The target, a bacterial addiction module antidote protein of the HigA family: MNMHNPPHPGEFIESIYMEPHGISCRTLATHLGVAASTLNRVVKGKSAVTPEMALRLSKVLGRSPESWLSMQDNYELWQAKQKINLDNVQPIDLHAA

The starting design, a helical minibinder of 68 residues: SEEEYSVAEAFEIFEELLKTMSPSEALKEAEELAKGVKDSKDAEKLIRYAYFWVEIEAEEERRRRARQ

The two are predicted to dock like this:
Amino acid sequence: MNMHNPPHPGEFIESIYMEPHGISCRTLATHLGVAASTLNRVVKGKSAVTPEMALRLSKVLGRSPESWLSMQDNYELWQAKQKINLDNVQPIDLHAA
Amino acid sequence: SEEEYSVAEAFEIFEELLKTMSPSEALKEAEELAKGVKDSKDAEKLIRYAYFWVEIEAEEERRRRARQ
């Protein structure tokens, strides 16, 4: 099982919670206790889900705060993998004398 | 005609299936659900979200076991 091109949490929020229920960014931001512009940046994938935002999302939408953070981490890891070259990066031997 | 799903409806069905069958079986069912999703882009989202969700659930299970 391989994770491939995981969604940004903002895409997930829009597709699963907002769009199907007719919930506006303004309405959701009010429930989250954040500015609409703050939430809009997350929904558009322009800002990361922070630990504070993960706690707010967990309270308002459910799921664990850890799952919201994992969505963000997996997205960022996939993006980084597409850009990085690790050919010159080597493991360290932590047991060498 | 009323068998069409939104991505949200299909994902909710997938989540319920995951409670009663293995991840690999649930993912096969997600592929079948995707055939009932009207928009092809939304069908692709369902598959992406299903695979992603399985990995999230596996990570949380590993975390629970690490506490014991």

The site combined the target's N-terminal loop, including M3, N5 and P7, with helical surface running from E11 to P20 and from S67 to M71, and the loop residue R63. All structures here were computed, and every verdict on binding came from a prediction about the interface, with nothing measured.

The binder's third helix supplied most of the starting interface. Its K45, R48 and Y49 addressed the region around target E11 and S15, while its F52, W53 and I56 lay toward target M3, R63 and S67 to M71. From the binder's first helix, A8 rested on target P20, F11 covered target F12 and I16, and E15 formed a salt bridge with target R63.

Round 1 tried R48->Y, which was predicted to be deleterious. The binder's arginine had hydrogen-bonded to the backbone of target N5, leaned on P7 and paired with the charge of E11. Tyrosine cannot form that salt bridge, a plausible reason why the variant had no reliable modelled placement. The starting sequence remained the working design.

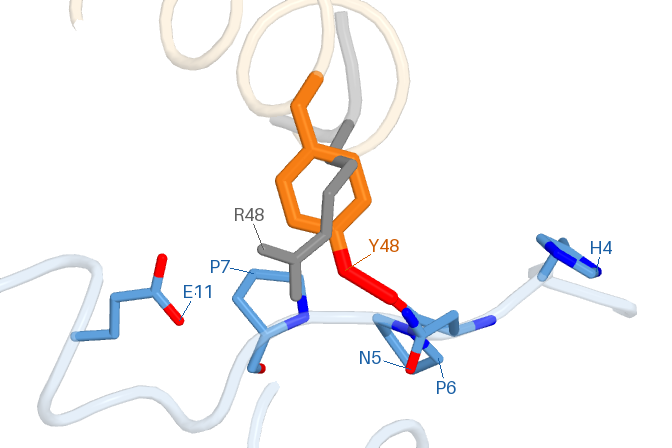
R48->Y beside target N5, P7 and E11, with the old side chain in gray, the new one in orange and target residues in blue. The close-ups each come from a single predicted structure, whose polar contacts are dashed; some don't hold up in repeat predictions, and the text doesn't count them.

In round 2, F11->R + W53->R was predicted to be deleterious and was dropped. Binder F11 had met target F12 and I16, and binder W53 had lain against target R63. The variant's position was uncertain. Placing positive charge on a hydrophobic patch and beside another arginine could each have contributed.

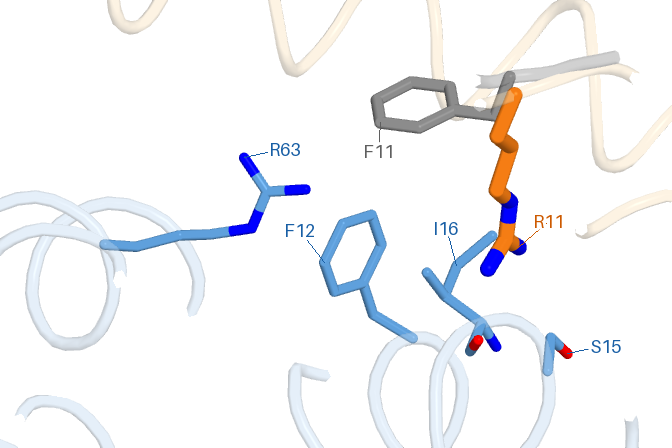
F11->R near target F12, I16 and R63, with the variant overlaid on the earlier design's pose.

Round 3 brought Y51->Q, and the prediction was neutral. Neither side chain at this third-helix position held a steady contact with the target, which probably explains the indifference, although binder V7 picked up a contact with target I16. The working design kept its tyrosine.

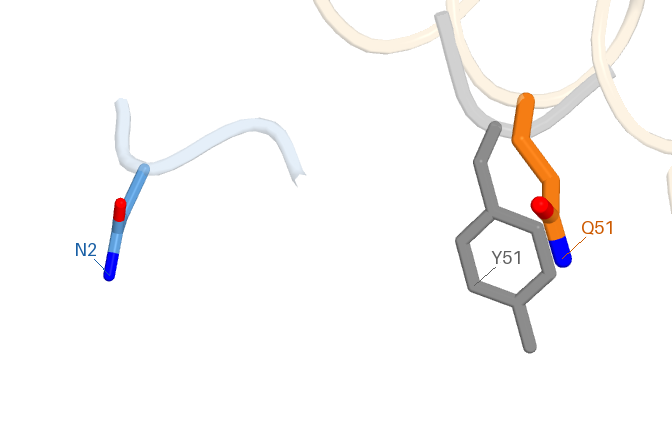
Y51->Q shown with target N2.

The pair E15->L + I56->L, in round 4, was predicted to be neutral. Leucine at binder position 15 gave up the salt bridge to target R63, while position 56 exchanged target S67 and S70 for M3, R63 and M71. Either the salt bridge mattered little or the new packing offset its loss. Neither swap was retained.

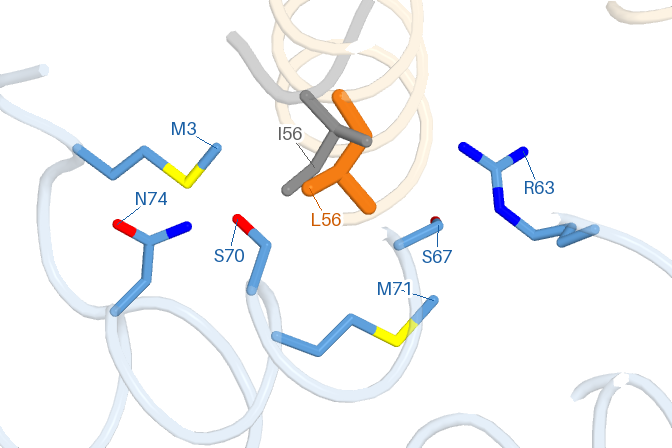
I56->L among target M3, R63, S67, S70 and M71.

Round 5 combined A8->K + E15->I + F52->L, a set predicted to be deleterious. Binder A8 had touched target P20, E15 had paired with target R63, and F52 had spread across target M3, P6, P7 and M71. No trustworthy complex emerged, so the cost could not be traced to one swap, and all three were discarded.

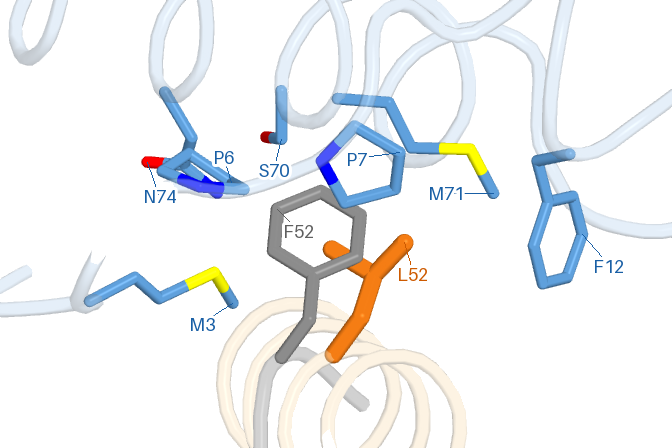
F52->L with target M3, P6, P7 and M71 around it.

For L27->F in round 6, the predicted effect was beneficial. This position lay in the binder's second helix, and neither residue consistently reached the target. Elsewhere, binder F52 traded target P6 and P7 for S70, binder E55 gained target M1, and binder I56 lost target S67. The ring may have adjusted the packing of the binder's own helices, but the contacts gave no clear explanation. F27 entered the working design.

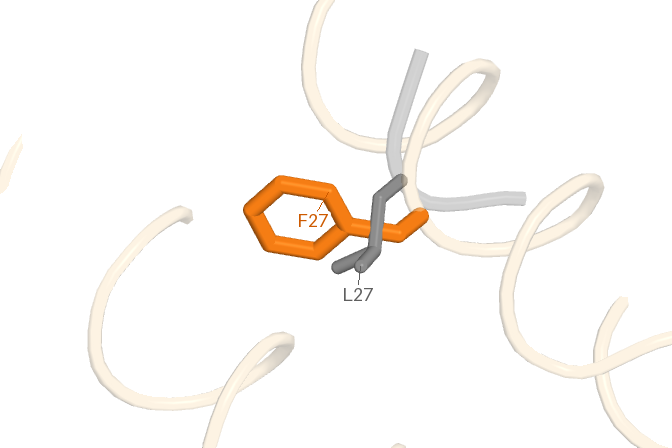
L27->F, with no target residue close enough to draw.

Round 7 made the swap F52->V, which was predicted to be deleterious. Phenylalanine had spanned target M3, S70 and M71, whereas valine met only M3 and P7. Binder Y49 also lost its packing against target E11, and gains elsewhere, including a salt bridge from binder K45 to target E19, did not compensate. Valine was probably too short to cover both loop and helix, and F52 stayed.

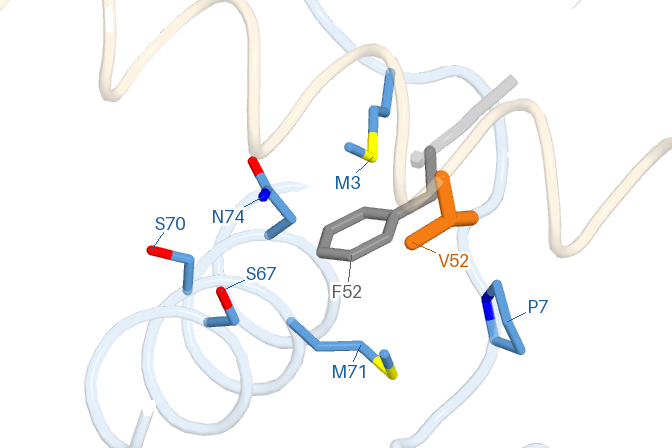
F52->V facing target M3, P7, S70 and M71.

W53->F, in round 8, came out as neutral in the prediction. In the working design the tryptophan touched target F12, R63, S67 and M71, and phenylalanine preserved all but S67. Binder F52 shifted from target S70 to P7 and N74, and binder V7 met target I16. A single ring seemed sufficient, but the swap was not adopted in this round.

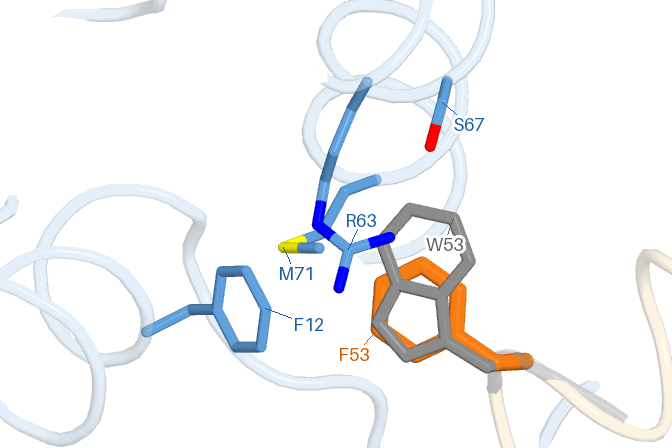
W53->F among target F12, R63, S67 and M71.

Round 9 tried A8->L + W53->F + I56->E, and the combination was predicted to be strongly beneficial. Binder L8 extended beyond target P20 to H21, and F53 sat against target F12, R63 and M71. Where I56 had only grazed target M1 and S70, E56 lay against target S67 and hydrogen-bonded to it. Binder F11 also gained target R63, while E55 lost target M1.

Because W53->F alone had made no appreciable difference, the gain plausibly involved leucine's longer reach, the pairing of a carboxylate with serine, or the swaps acting together. All three were carried forward.

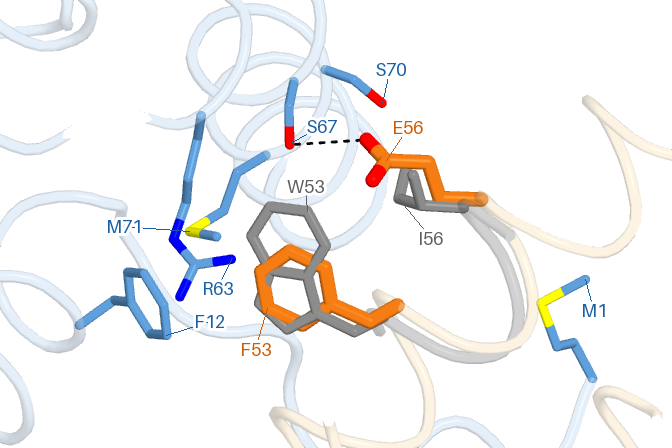
W53->F + I56->E beside target F12, R63, S67, S70 and M71.

In round 10, L8->V + K45->L + Y51->F was predicted to be strongly deleterious. The shorter valine retained target P20 but lost H21. Leucine 45 touched target E11 but could not replace lysine's hydrogen bond to target S15, and either ring at position 51 met target M3. Binder Y49 also lost its contacts with target E11 and its packing on S15, though R48 gained a hydrogen bond to the backbone of target P6. The changes at 8 and 45 were the likelier causes, and the set was rejected.

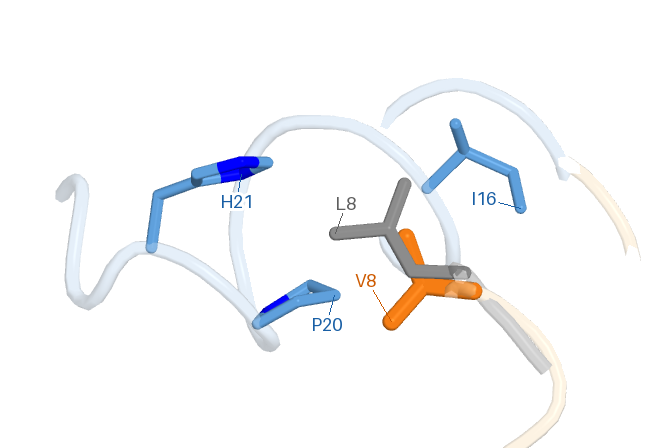
L8->V near target I16, P20 and H21.

Round 11 tested R48->M alone, with a strongly deleterious predicted result. Methionine is long and flexible enough that it might still rest on target P7, but it lacks the charged, hydrogen-donating tip that had engaged target E11 and the N5 backbone. The variant could not be placed reliably, suggesting that length alone was insufficient. Arginine stayed.

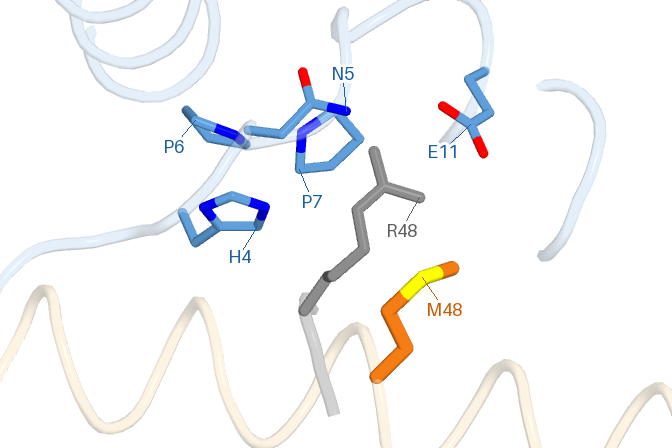
R48->M next to target N5, P7 and E11.

The swap in round 12, F11->Y, was predicted to be highly deleterious and was not kept. The binder's phenylalanine had nestled against target F12, I16 and R63. Tyrosine adds only a hydroxyl, but a buried hydroxyl needs both room and a hydrogen-bond partner. It may have lacked these here, although the modelled complex was too uncertain to tell.

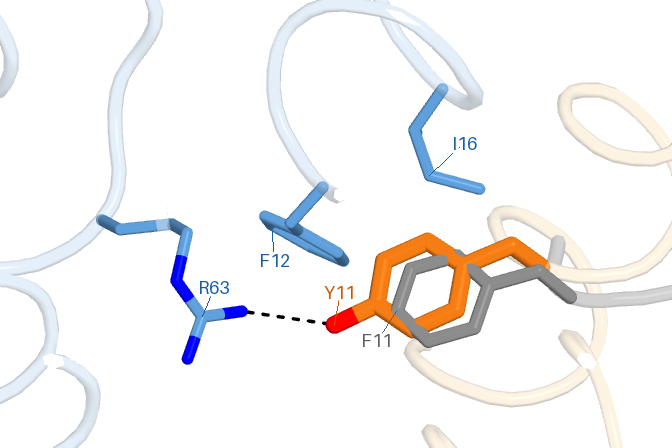
F11->Y beside target F12, I16 and R63.

Round 13 joined F11->V + K45->Q + R48->D, and the prediction was strongly deleterious. The swaps removed the ring over target F12 and I16, altered the hydrogen-bond partner of target S15, and set a negative charge near target E11. Lost packing and charge repulsion were both reasonable suspects, but no dependable arrangement was found. The working design was unchanged.

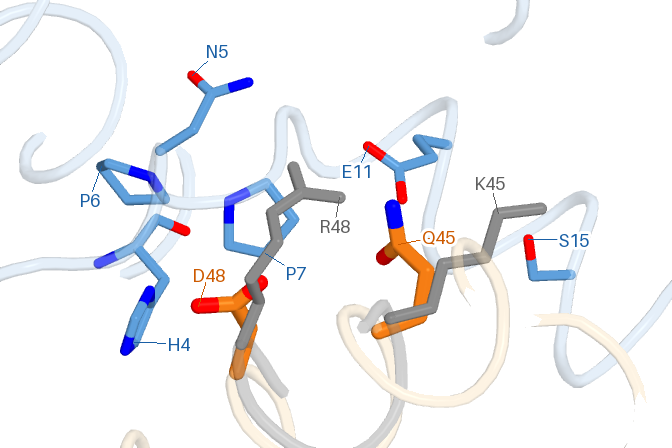
K45->Q + R48->D near target N5, P7, E11 and S15, with the variant superimposed on the earlier design's pose.

F52->S followed in round 14 and was predicted to be severely deleterious. The binder's ring had by then settled against target S70 and M71. A small polar serine would probably leave that surface uncovered, and the variant had no well-defined position on the target. Phenylalanine was retained.

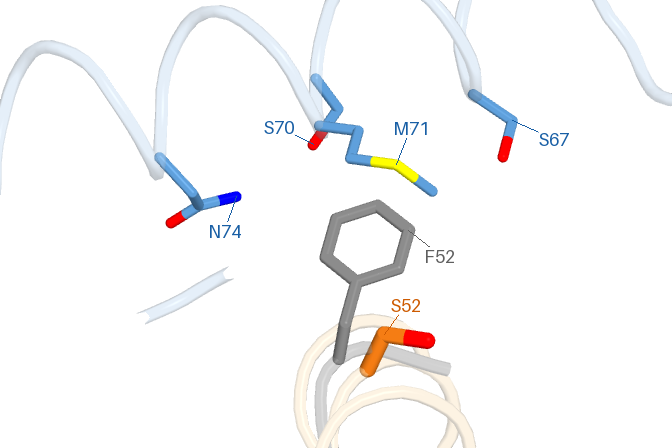
F52->S with target S67, S70, M71 and N74, the variant laid over the earlier design's pose.

Round 15 paired L8->W + R48->H, for a strongly deleterious predicted effect. Tryptophan may have been too bulky for leucine's place on target P20 and H21. Histidine, shorter than arginine and mostly uncharged, was unlikely to link target N5 and E11. Without a credible complex these explanations stayed unresolved, and both swaps were dropped.

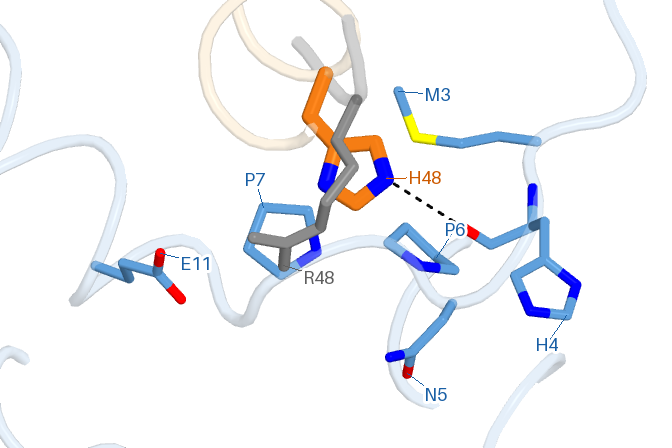
R48->H alongside target N5, P6, P7 and E11.

In round 16, V7->T + R48->Q was predicted to be highly deleterious and was set aside. Binder V7 had only brushed target S15 and I16, so suspicion fell mainly on position 48, where glutamine could donate hydrogen bonds but offered no charge to target E11. The variant's placement was unreliable, and neither swap was tested separately.

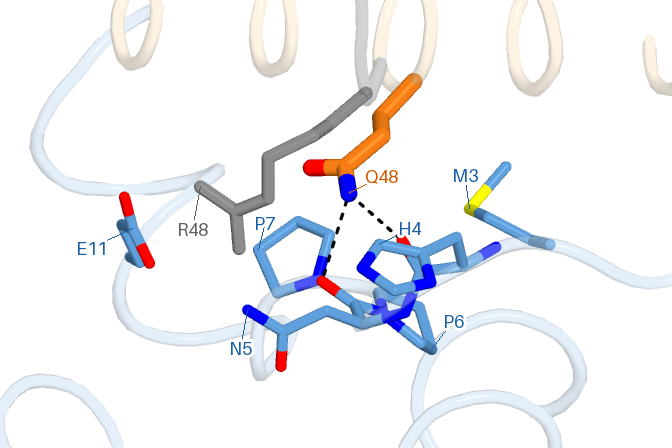
R48->Q shown with target N5, P7 and E11.

Round 17 introduced V7->Q + Y49->I, a pair predicted to be strongly deleterious. Binder Y49 had lain across target P7, E11, F12, S15 and I16, hydrogen-bonding to E11 and S15. Branched isoleucine probably could not reproduce that broad, flat face, while glutamine 7 brought a polar group near target I16. No convincing binding geometry appeared, and the working design stood.

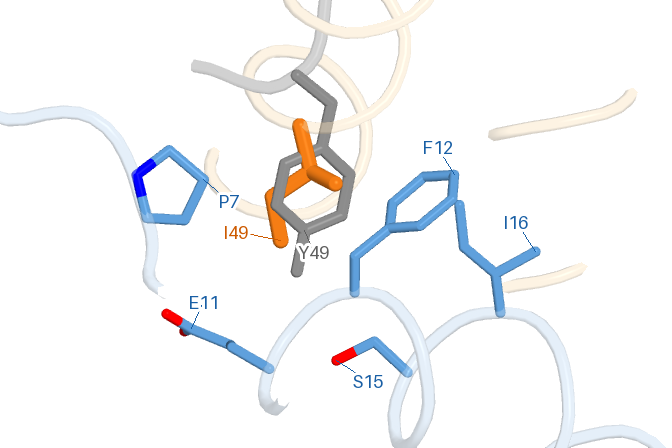
Y49->I among target P7, E11, F12, S15 and I16.

For E59->R + E61->Q, in round 18, the prediction was beneficial. Neither third-helix position made a lasting target contact before or after, so the contacts did not explain the result. Removing two negative charges and adding a positive one may have eased repulsion within this glutamate-rich helix or changed longer-range electrostatics. Both swaps joined the working design.

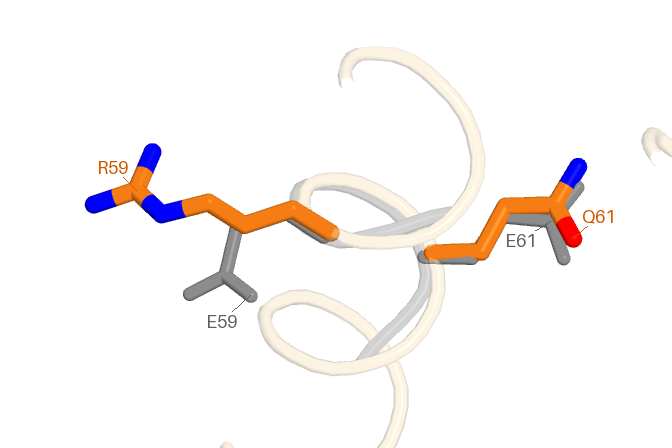
E59->R + E61->Q, with no target residue near enough to be shown.

Round 19 tried V7->L + Y49->F, which was predicted to be beneficial. Leucine 7 settled against target I16, which valine had scarcely reached. Phenylalanine 49 lost the hydrogen bonds to target E11 and S15 but preserved all of tyrosine's packing partners, suggesting that the ring mattered more than the hydroxyl. Binder K45 also gained target E11, and binder F11 lost target R63. The credit could not be divided between the swaps, and both were kept.

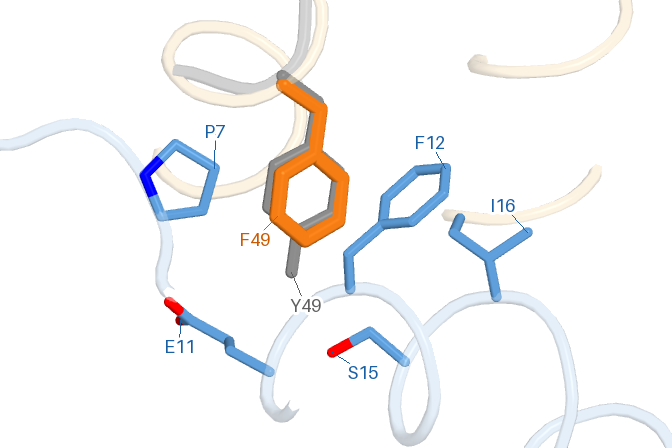
Y49->F facing target P7, E11, F12, S15 and I16.

The best design overall was the product of round 19. It carried V7->L + A8->L + L27->F + Y49->F + W53->F + I56->E + E59->R + E61->Q, had a confidently modelled interface, and was predicted to be far better than the start.

Its sequence: SEEEYSLLEAFEIFEELLKTMSPSEAFKEAEELAKGVKDSKDAEKLIRFAYFFVEEEAREQRRRRARQ

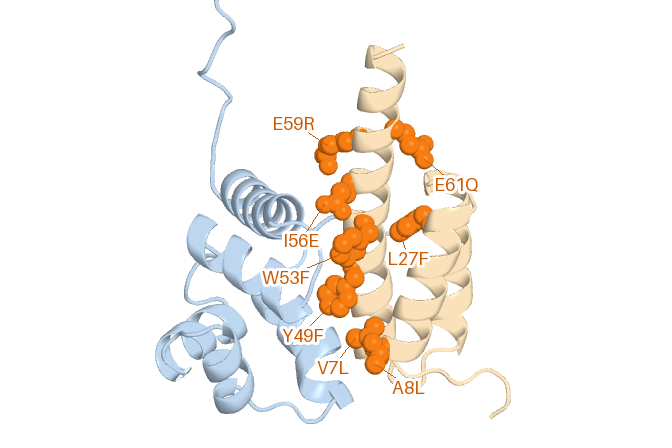
The whole final complex, with the target in pale blue, the binder in pale orange and side chains that differ from the start as orange spheres.

Taken together, the predictions favored a binder with an aromatic core and a few well-placed polar contacts. The clearest polar requirement was arginine at binder position 48, engaging target N5, P7 and E11. Binder K45 at target S15, E56 at target S67 and E15 at target R63 accompanied it, though none was tested alone. The core consisted of phenylalanines: position 11 on target F12 and I16, position 49 across target P7 and the E11 to I16 surface, position 52 on target S70, M71 and N74, and position 53, where tryptophan served about as well, on target F12, R63 and M71.

At the edge, the favored combinations had leucines at binder positions 7 and 8, reaching target I16, P20 and H21. Away from the interface they had F27 and the R59 and Q61 pair, for reasons that remained unclear. The predictions argued against replacing binder R48, shrinking F52 or adding even a hydroxyl to F11 and, less directly, against giving up the aromatic ring at position 49.